The binder covered a broad face of β-strands on single-stranded DNA-binding protein, where exposed hydrophobic and aromatic side chains lay among charged and polar ones. It was a 66-residue minibinder, and all three of its helices met this surface. Every structure and outcome described here was computed, and none was measured in an experiment.

Target sequence: MNSATLIGRLTRDPELRYLPNGGTAVCRFSLAVDKDLSREKRQEFESKGQPTADFINIVVWGKQGEHCANYLGKGRLVAIQGRIQTGSYTAADGTKRYTTDVIGERVEFLEWNDSSSRNTNIDSNTRTESDEFIGDGFHPVDEDDIPF

Starting binder: GEEEMDMMMKVYAKTQKKMAKFAEENGADVYAALSGEDEDHPLAAYYREVWWDDFFEAYEEVKAEQ

In silico complex, binder last:
């Protein structure tokens, strides 16, 4: 069994590319996941210049990948469920280093009331094509007030 | 689906091997580049440009192995 669930914030805007097969999206971003530290321990880490977050490379493909690219940006809070992929390399000093990345299967956007113009009514008009990438539904009917 | 996820895991595993070779040649901490703190870090440029080329090459390799 290989499963990971992460909650964190993007360190920069996501990158989006399409596979040569004519359309499958692949989205990549780095996620900062806060370490579970007491207030005192966090202050100790900060005073020593030690990181207070873990940084995890995330790759999400398909419709979920497009959703990430359309609705996420630097600093946005997101939940990722996926599988851990490990790797290794030899550093310049000759030591073996290990990498740990997550291939995302499910994404939940946790800060979607931020500055987004997205609404819960799926809109099939022009503006919705550019904002269509929603991991859990379609754009609502347009022309009405946003029904929140 | 599960078939797409299994293919992606294979593609990613091959991509990581190419990344490992790049990191060895540049003597860099891969996770420092992921933090976003140094946009001019050699591995930051790798992740923005070369990694995608390696990823697409790995994709074609896995697809050919079907």
């Amino acid at each position: 069994m290989n499963s990971a669930t992460l909650i964190g914030r993007l360190t920069r805007d996501p990158e989006l590319r399409y596979l040569p097969n004519g359309g499958t999206a692949v989205c990549r971003f780095s996620l900062a996941v806060d370490k579970d530290l007491s207030r005192e321990k966090r202050q100790e880490f900060e005073s020593k210049g030690q990181p207070t977050a873990d940084f995890i490379n995330i790759v999400v493909w398909g419709k979920q990948g497009e959703h990430c690219a359309n609705y996420l940006g630097k600093g946005r809070l997101v939940a990722i469920q996926g599988r851990i992929q490990t790797g290794s390399y030899t550093a310049a000093d000759g030591t073996k280093r290990y990498t740990t990345d997550v291939i995302g299967e499910r994404v939940e956007f946790l800060e979607w009331n931020d500055s987004s113009s997205r609404n819960t009514n799926i809109d099939s008009n022009t503006r919705t094509e550019s904002d269509e990438f929603i991991g859990d539904g379609f754009h609502p009917v347009d022309e009405d007030d946003i029904p929140f | 689906g599960e078939e797409e996820m299994d293919m992606m895991m294979k593609v990613y595993a091959k991509t990581q091997k190419k990344m490992a070779k790049f990191a060895e040649e540049n003597g860099a901490d891969v996770y420092a580049a992921l933090s976003g703190e140094d946009e001019d870090h050699p591995l930051a440029a790798y992740y923005r440009e070369v990694w995608w080329d390696d990823f697409f090459e790995a994709y074609e390799e896995v697809k050919a192995e079907q």

Each mutant was made from, and compared with, the best design so far, called the template. All mutations were in the binder.

## M5W

M5W left computed binding essentially unchanged and was not kept. In helix 1, the methionine had rested on target I103 and E105. Tryptophan held both and reached target W61, while binder E24 lost its hold on target T90. The site had room for a larger side chain, with no net benefit.

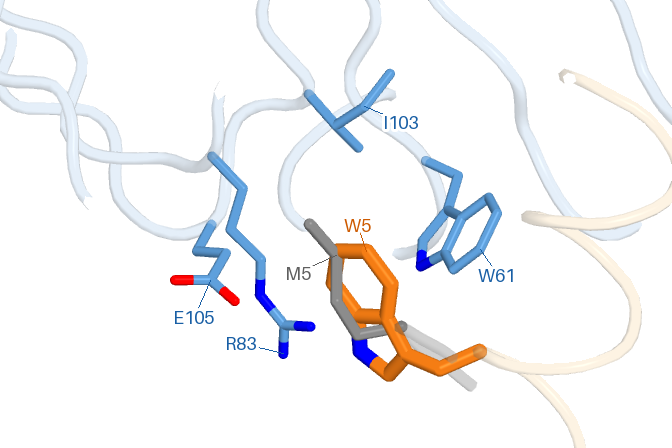
M5W beside target W61, R83, I103 and E105, with the old side chain gray, the new one orange and target residues blue. Here and below, any dashes link polar atoms that lie close in one sampled model; the description keeps to bonds found in a majority of the models.

## Y59H

Y59H made little difference to predicted affinity, so the starting design remained the template. This helix 3 tyrosine had lain against target L19 and P20 and hydrogen-bonded to N21. Histidine kept only L19, suggesting that the contacts with the target loop contributed little.

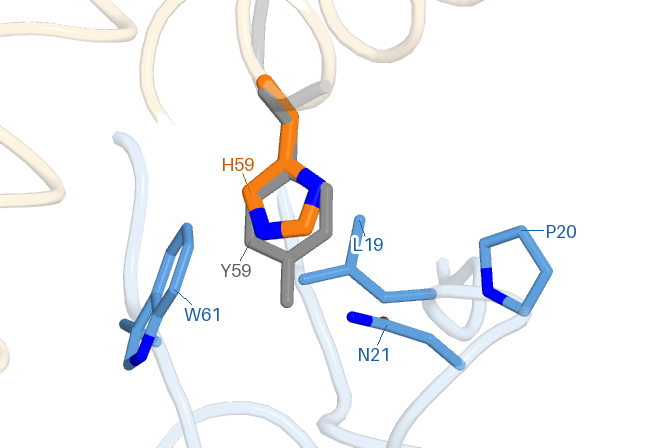
Y59H with target L19, P20, N21 and W61.

## V30I, S35N, E39Y and F55L

Together, V30I, S35N, E39Y and F55L gave a large predicted gain, and this mutant became the template. In helix 2, I30 still touched target Y89, but the backbone hydrogen bond to that residue passed to binder Y31, which also packed against it. Binder N35 met target T99, whereas serine had met target F55.

In the binder's loop, Y39 lay against target R12, and in helix 3, L55 preserved the contact with target V26. Binder E49 gained a salt bridge to target R17, while binder L34 loosened from target S30 and N57. Helix 2 seemed to have settled differently, but no single mutation could be credited.

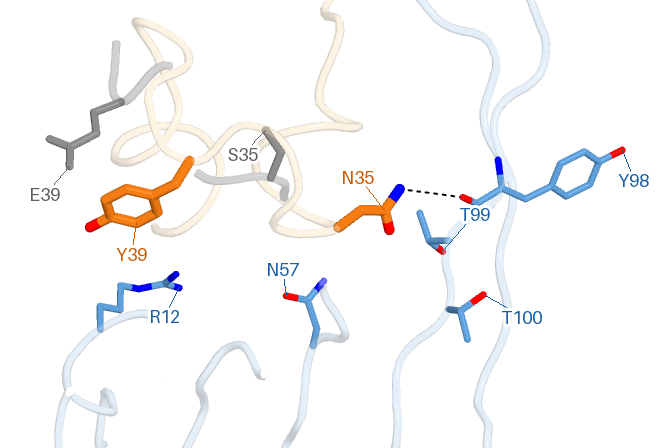
S35N and E39Y with target R12, N57 and T99, the old binder laid onto the new pose.

## L55K

L55K was strongly disfavored by the calculation and was discarded. Leucine had covered target V26, whereas the mutant could not be placed reliably on the target. A likely cause was the cost of stripping water from a charged amine at a hydrophobic site.

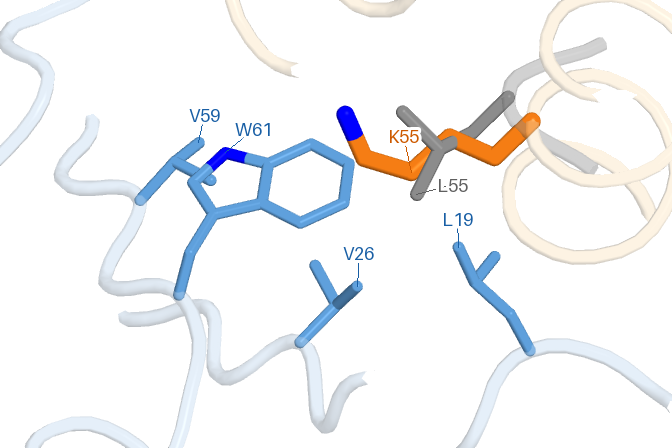
L55K with target L19, V26, V59 and W61.

## L34Q, N35D, Y39W and W51D

Predicted affinity fell steeply with L34Q, N35D, Y39W and W51D, and the template stood. Binder L34 had only grazed the target, but N35 had touched target T99, Y39 target R12, and W51, in helix 3, target R28 and V59. No dependable binding arrangement emerged for the mutant. Trading a broad indole for a small carboxylate was a plausible cause, though inseparable from the other changes.

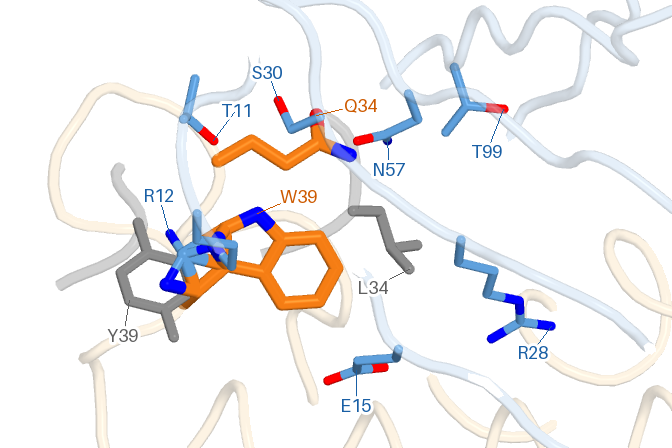
Y39W and L34Q with target T11, R12, R28, S30 and N57.

## G27I

G27I brought a predicted loss and was dropped. The glycine, in the loop after helix 1, had lain just within reach of target A92. Isoleucine found no steady partner, and target Y89 lost its packing with binder I30 and its hydrogen bond to the Y31 backbone. A β-branched residue may have strained the turn into helix 2.

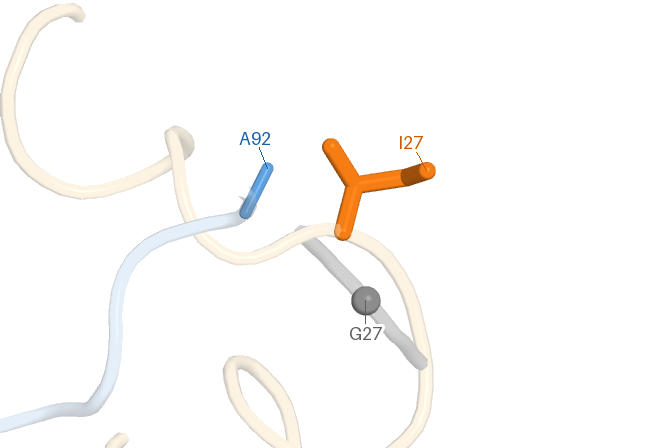
G27I near target A92.

## Y59I

Computed binding went down sharply with Y59I, which was not retained. In this template the tyrosine had rested on target L19. Isoleucine kept that contact and added target W61, but binder F56 left target R17, and helix 2 lost part of its hold on target Y89. Since histidine had been tolerated earlier, the position may have suited a flat ring better than a branched chain.

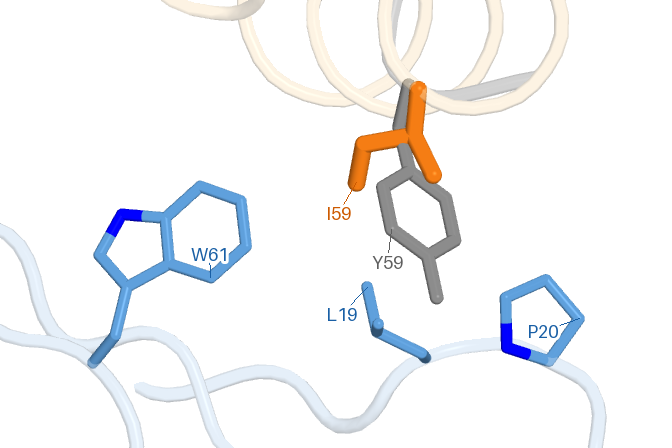
Y59I with target L19, P20 and W61.

## R48Q

The calculation was indifferent to R48Q, and arginine stayed. This helix 3 residue had sat close to the like charge of target R12. Glutamine removed that pairing but only brushed target E15 and R28. Either the repulsion was mild, or its relief was offset by the accompanying shifts in helix 2 contacts.

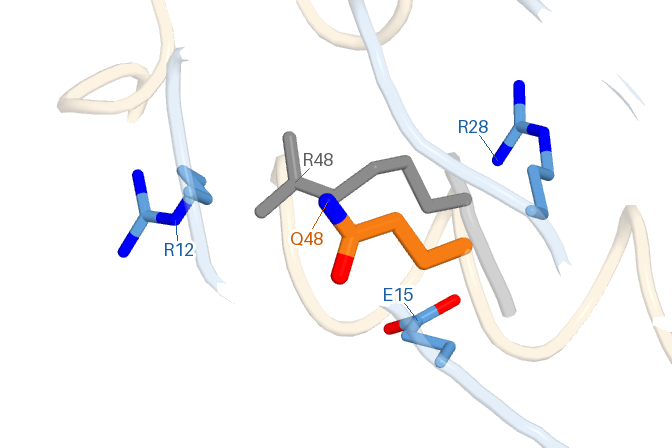
R48Q with target R12, E15 and R28.

## Y12I

Y12I was predicted to destabilize the complex and was set aside. The helix 1 tyrosine had covered target V59, Q85 and I103. Isoleucine reached all of these and D101 too, so the local contacts did not explain the loss. The smaller side chain may have filled the site less well, and binder M9 also parted from target Q85.

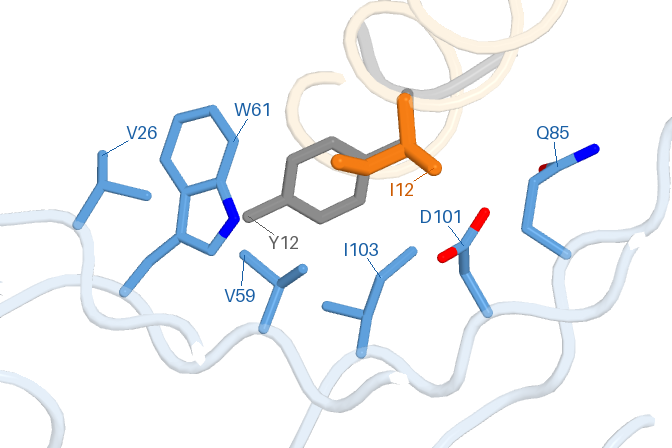
Y12I with target V59, Q85, D101 and I103.

## G27D

G27D produced neither a predicted gain nor a loss, and glycine was retained. Aspartate settled against target A92, which glycine had scarcely reached, and binder E37 met target P51. The loop therefore did not require glycine, and the earlier loss with isoleucine probably reflected that residue's shape or hydrophobicity.

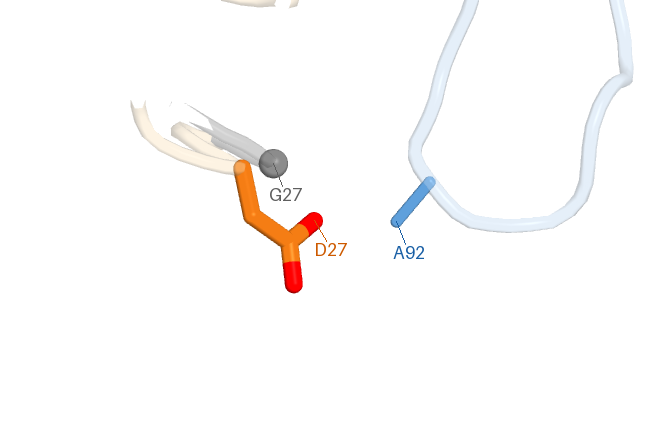
G27D near target A92.

## Y39E

Predicted affinity rose with Y39E, a return to the starting residue, and this mutant became the template. Tyrosine had simply leaned on target R12. Glutamate formed a salt bridge with it, and also packed against and hydrogen-bonded to target T11. The same glutamate had hardly reached R12 in the starting design, so its charge pairing apparently depended on the surrounding mutations.

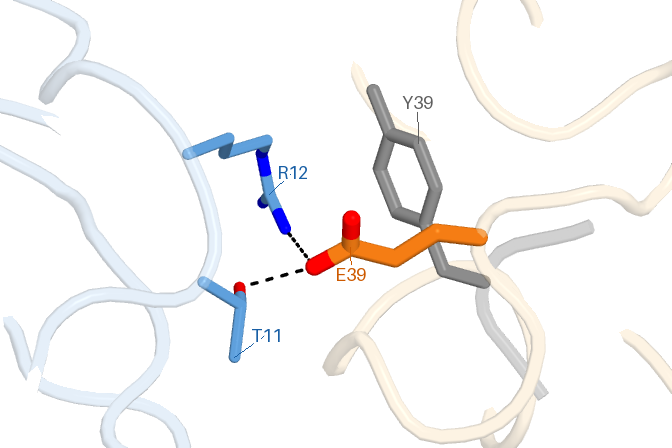
Y39E with target T11 and R12.

## A23E, Y31W, N35E and E39K

A large predicted loss followed A23E, Y31W, N35E and E39K, and none was carried forward. In helix 1, E23 hydrogen-bonded to target Y89 where alanine had packed. Binder residue 31 moved from target Y89 and T99 to R28 and N57, and residue 35 lost its backbone hydrogen bond to target S30. Binder K39 held neither T11 nor R12 of the target, as expected of a lysine facing an arginine. Any of these changes could have contributed.

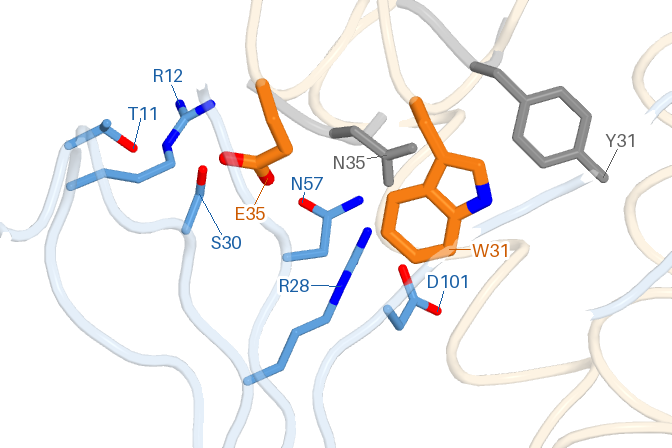
N35E and Y31W with target R28, S30 and N57, the old binder laid onto the new pose.

## Y31F

Y31F lowered computed binding greatly and was rejected. Phenylalanine lay against target Y89 and T99 just as tyrosine had, and only the distant contact between binder M9 and target R83 disappeared. The hydroxyl evidently mattered to the prediction, but the contacts did not show why.

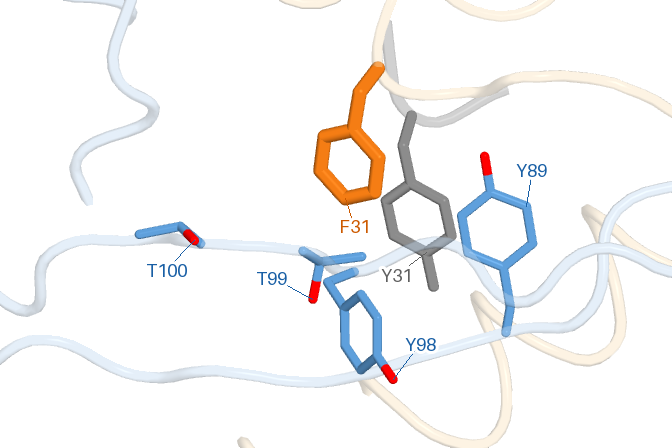
Y31F with target Y89, Y98, T99 and T100.

## L55F

The calculation favored L55F, which restored the starting residue and gave the next template. Leucine had by now touched target L19, V26 and W61, whereas phenylalanine touched only V26, so the contacts did not account for the gain. The rigid ring may have fitted this hydrophobic site more closely or supported neighboring aromatic residues in helix 3.

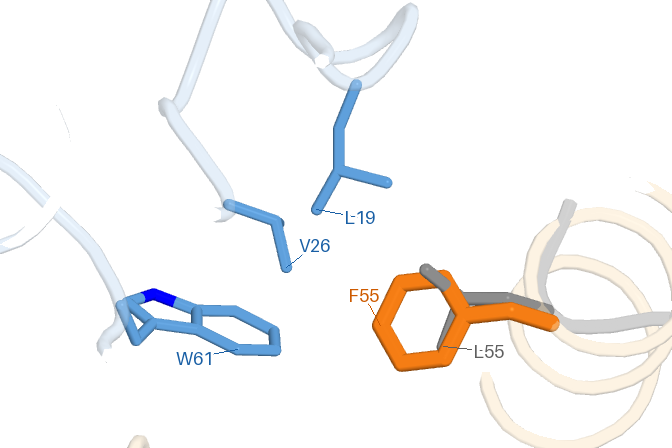
Binder L55F with target L19, V26 and W61.

## M8E

With M8E, predicted affinity dropped sharply, and methionine was kept. From helix 1 it had reached into the hydrophobic patch of target V59, W61 and I103. The mutant yielded no trustworthy model of the complex, probably because a carboxylate there would have lost its water without finding a countercharge.

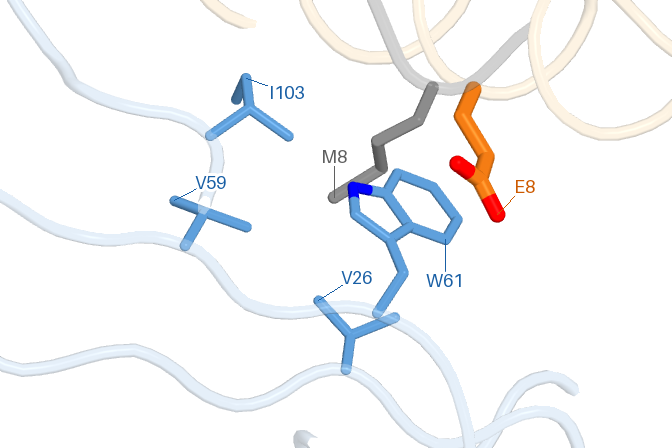
M8E with target V26, V59, W61 and I103.

## W51Y

W51Y was predicted to destabilize the complex severely and was not adopted. Tryptophan had spanned target R28 and V59, but with tyrosine the binder's placement became uncertain. An indole can lie along an arginine while also covering a valine, and a smaller ring seemed insufficient. Aspartate here had likewise accompanied a large predicted loss.

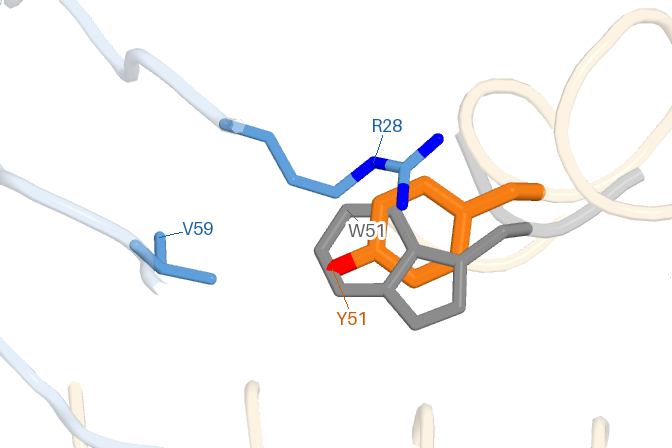
W51Y with target R28 and V59.

## E2D, N35L, E37A and F56M

The combination of E2D, N35L, E37A and F56M was heavily disfavored by the calculation, leaving the template unchanged. In helix 1, D2 preserved the salt bridge to target R83. Binder residue 35 exchanged its backbone hydrogen bond to target S30 for packing on T99, and loop residue A37 scarcely reached target F55, which glutamate had covered. In helix 3, M56 kept target R17 and L19 but lost Y18 and P20. Binder E39 also left target T11. The loss could not be assigned to any one mutation.

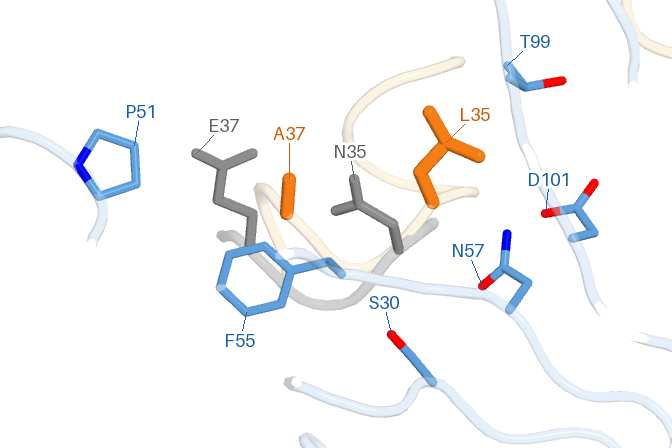
N35L and E37A with target S30, P51, F55, N57 and T99.

## Q16K

Computed binding fell far with Q16K, so glutamine remained. This helix 1 residue had hydrogen-bonded to target D101. Lysine made a salt bridge there, hydrogen-bonded to target T99 and lay along T86 and G87. Elsewhere, however, binder N35, E37 and E39 lost contacts with target S30, F55 and T11, respectively. The cost of burying a charge, or of shifting the binder to fit a longer chain, may have outweighed the new interactions.

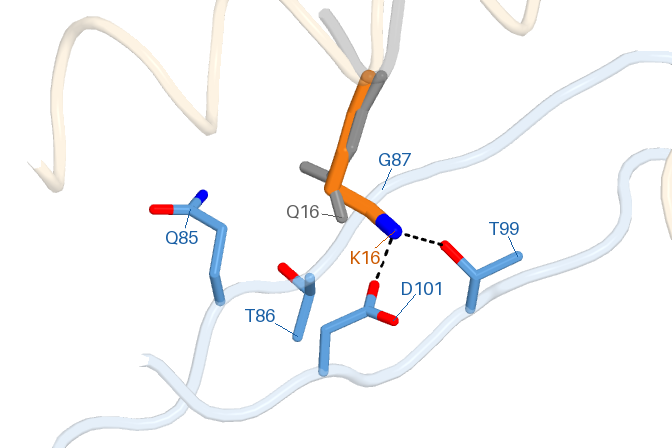
Q16K with target Q85, T86, G87, T99 and D101.

## The design and its target

The best design was the template established by L55F: GEEEMDMMMKVYAKTQKKMAKFAEENGADIYAALNGEDEDHPLAAYYREVWWDDFFEAYEEVKAEQ

It showed a large predicted gain over the start, with a confidently modelled interface. Because positions 39 and 55 had reverted, only V30I and S35N distinguished it. The gain thus belonged to that pair, although no mutant separated their contributions.

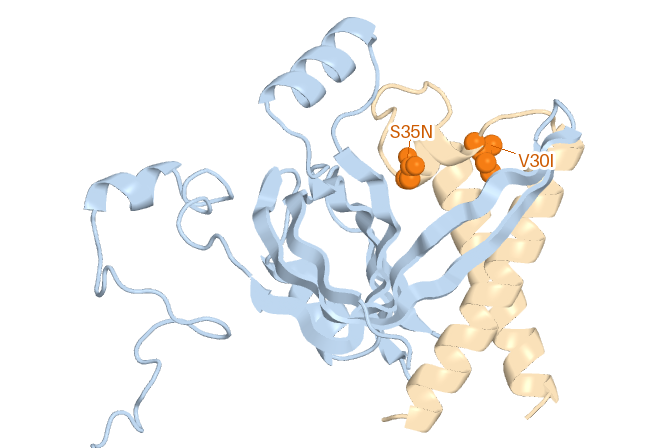
The whole final complex, with the target pale blue, the binder pale orange and side chains that differ from the start as orange spheres.

The predictions favored a hydrophobic and aromatic center. In helix 1, M5, M8, M9 and Y12 gathered around target I103, with M8 extending to V59 and W61. In helix 3, W51, W52, F55, F56 and Y59 covered target R17, L19, V26, R28 and their neighbors. The preferred side chains were methionine at binder position 8, tyrosine at 12, tryptophan at 51, phenylalanine at 55 and a flat ring at 59.

Around that center, the predictions favored binder I30 together with N35, tyrosine at 31 against target Y89, neutral glutamine at 16 facing target D101, and glutamate at 39 beside target T11 and R12. They disfavored charge introduced at the hydrophobic positions 8 and 55, lysine at 16, isoleucine at 12, 27 or 59, and even conservative aromatic replacements at 31 and 51.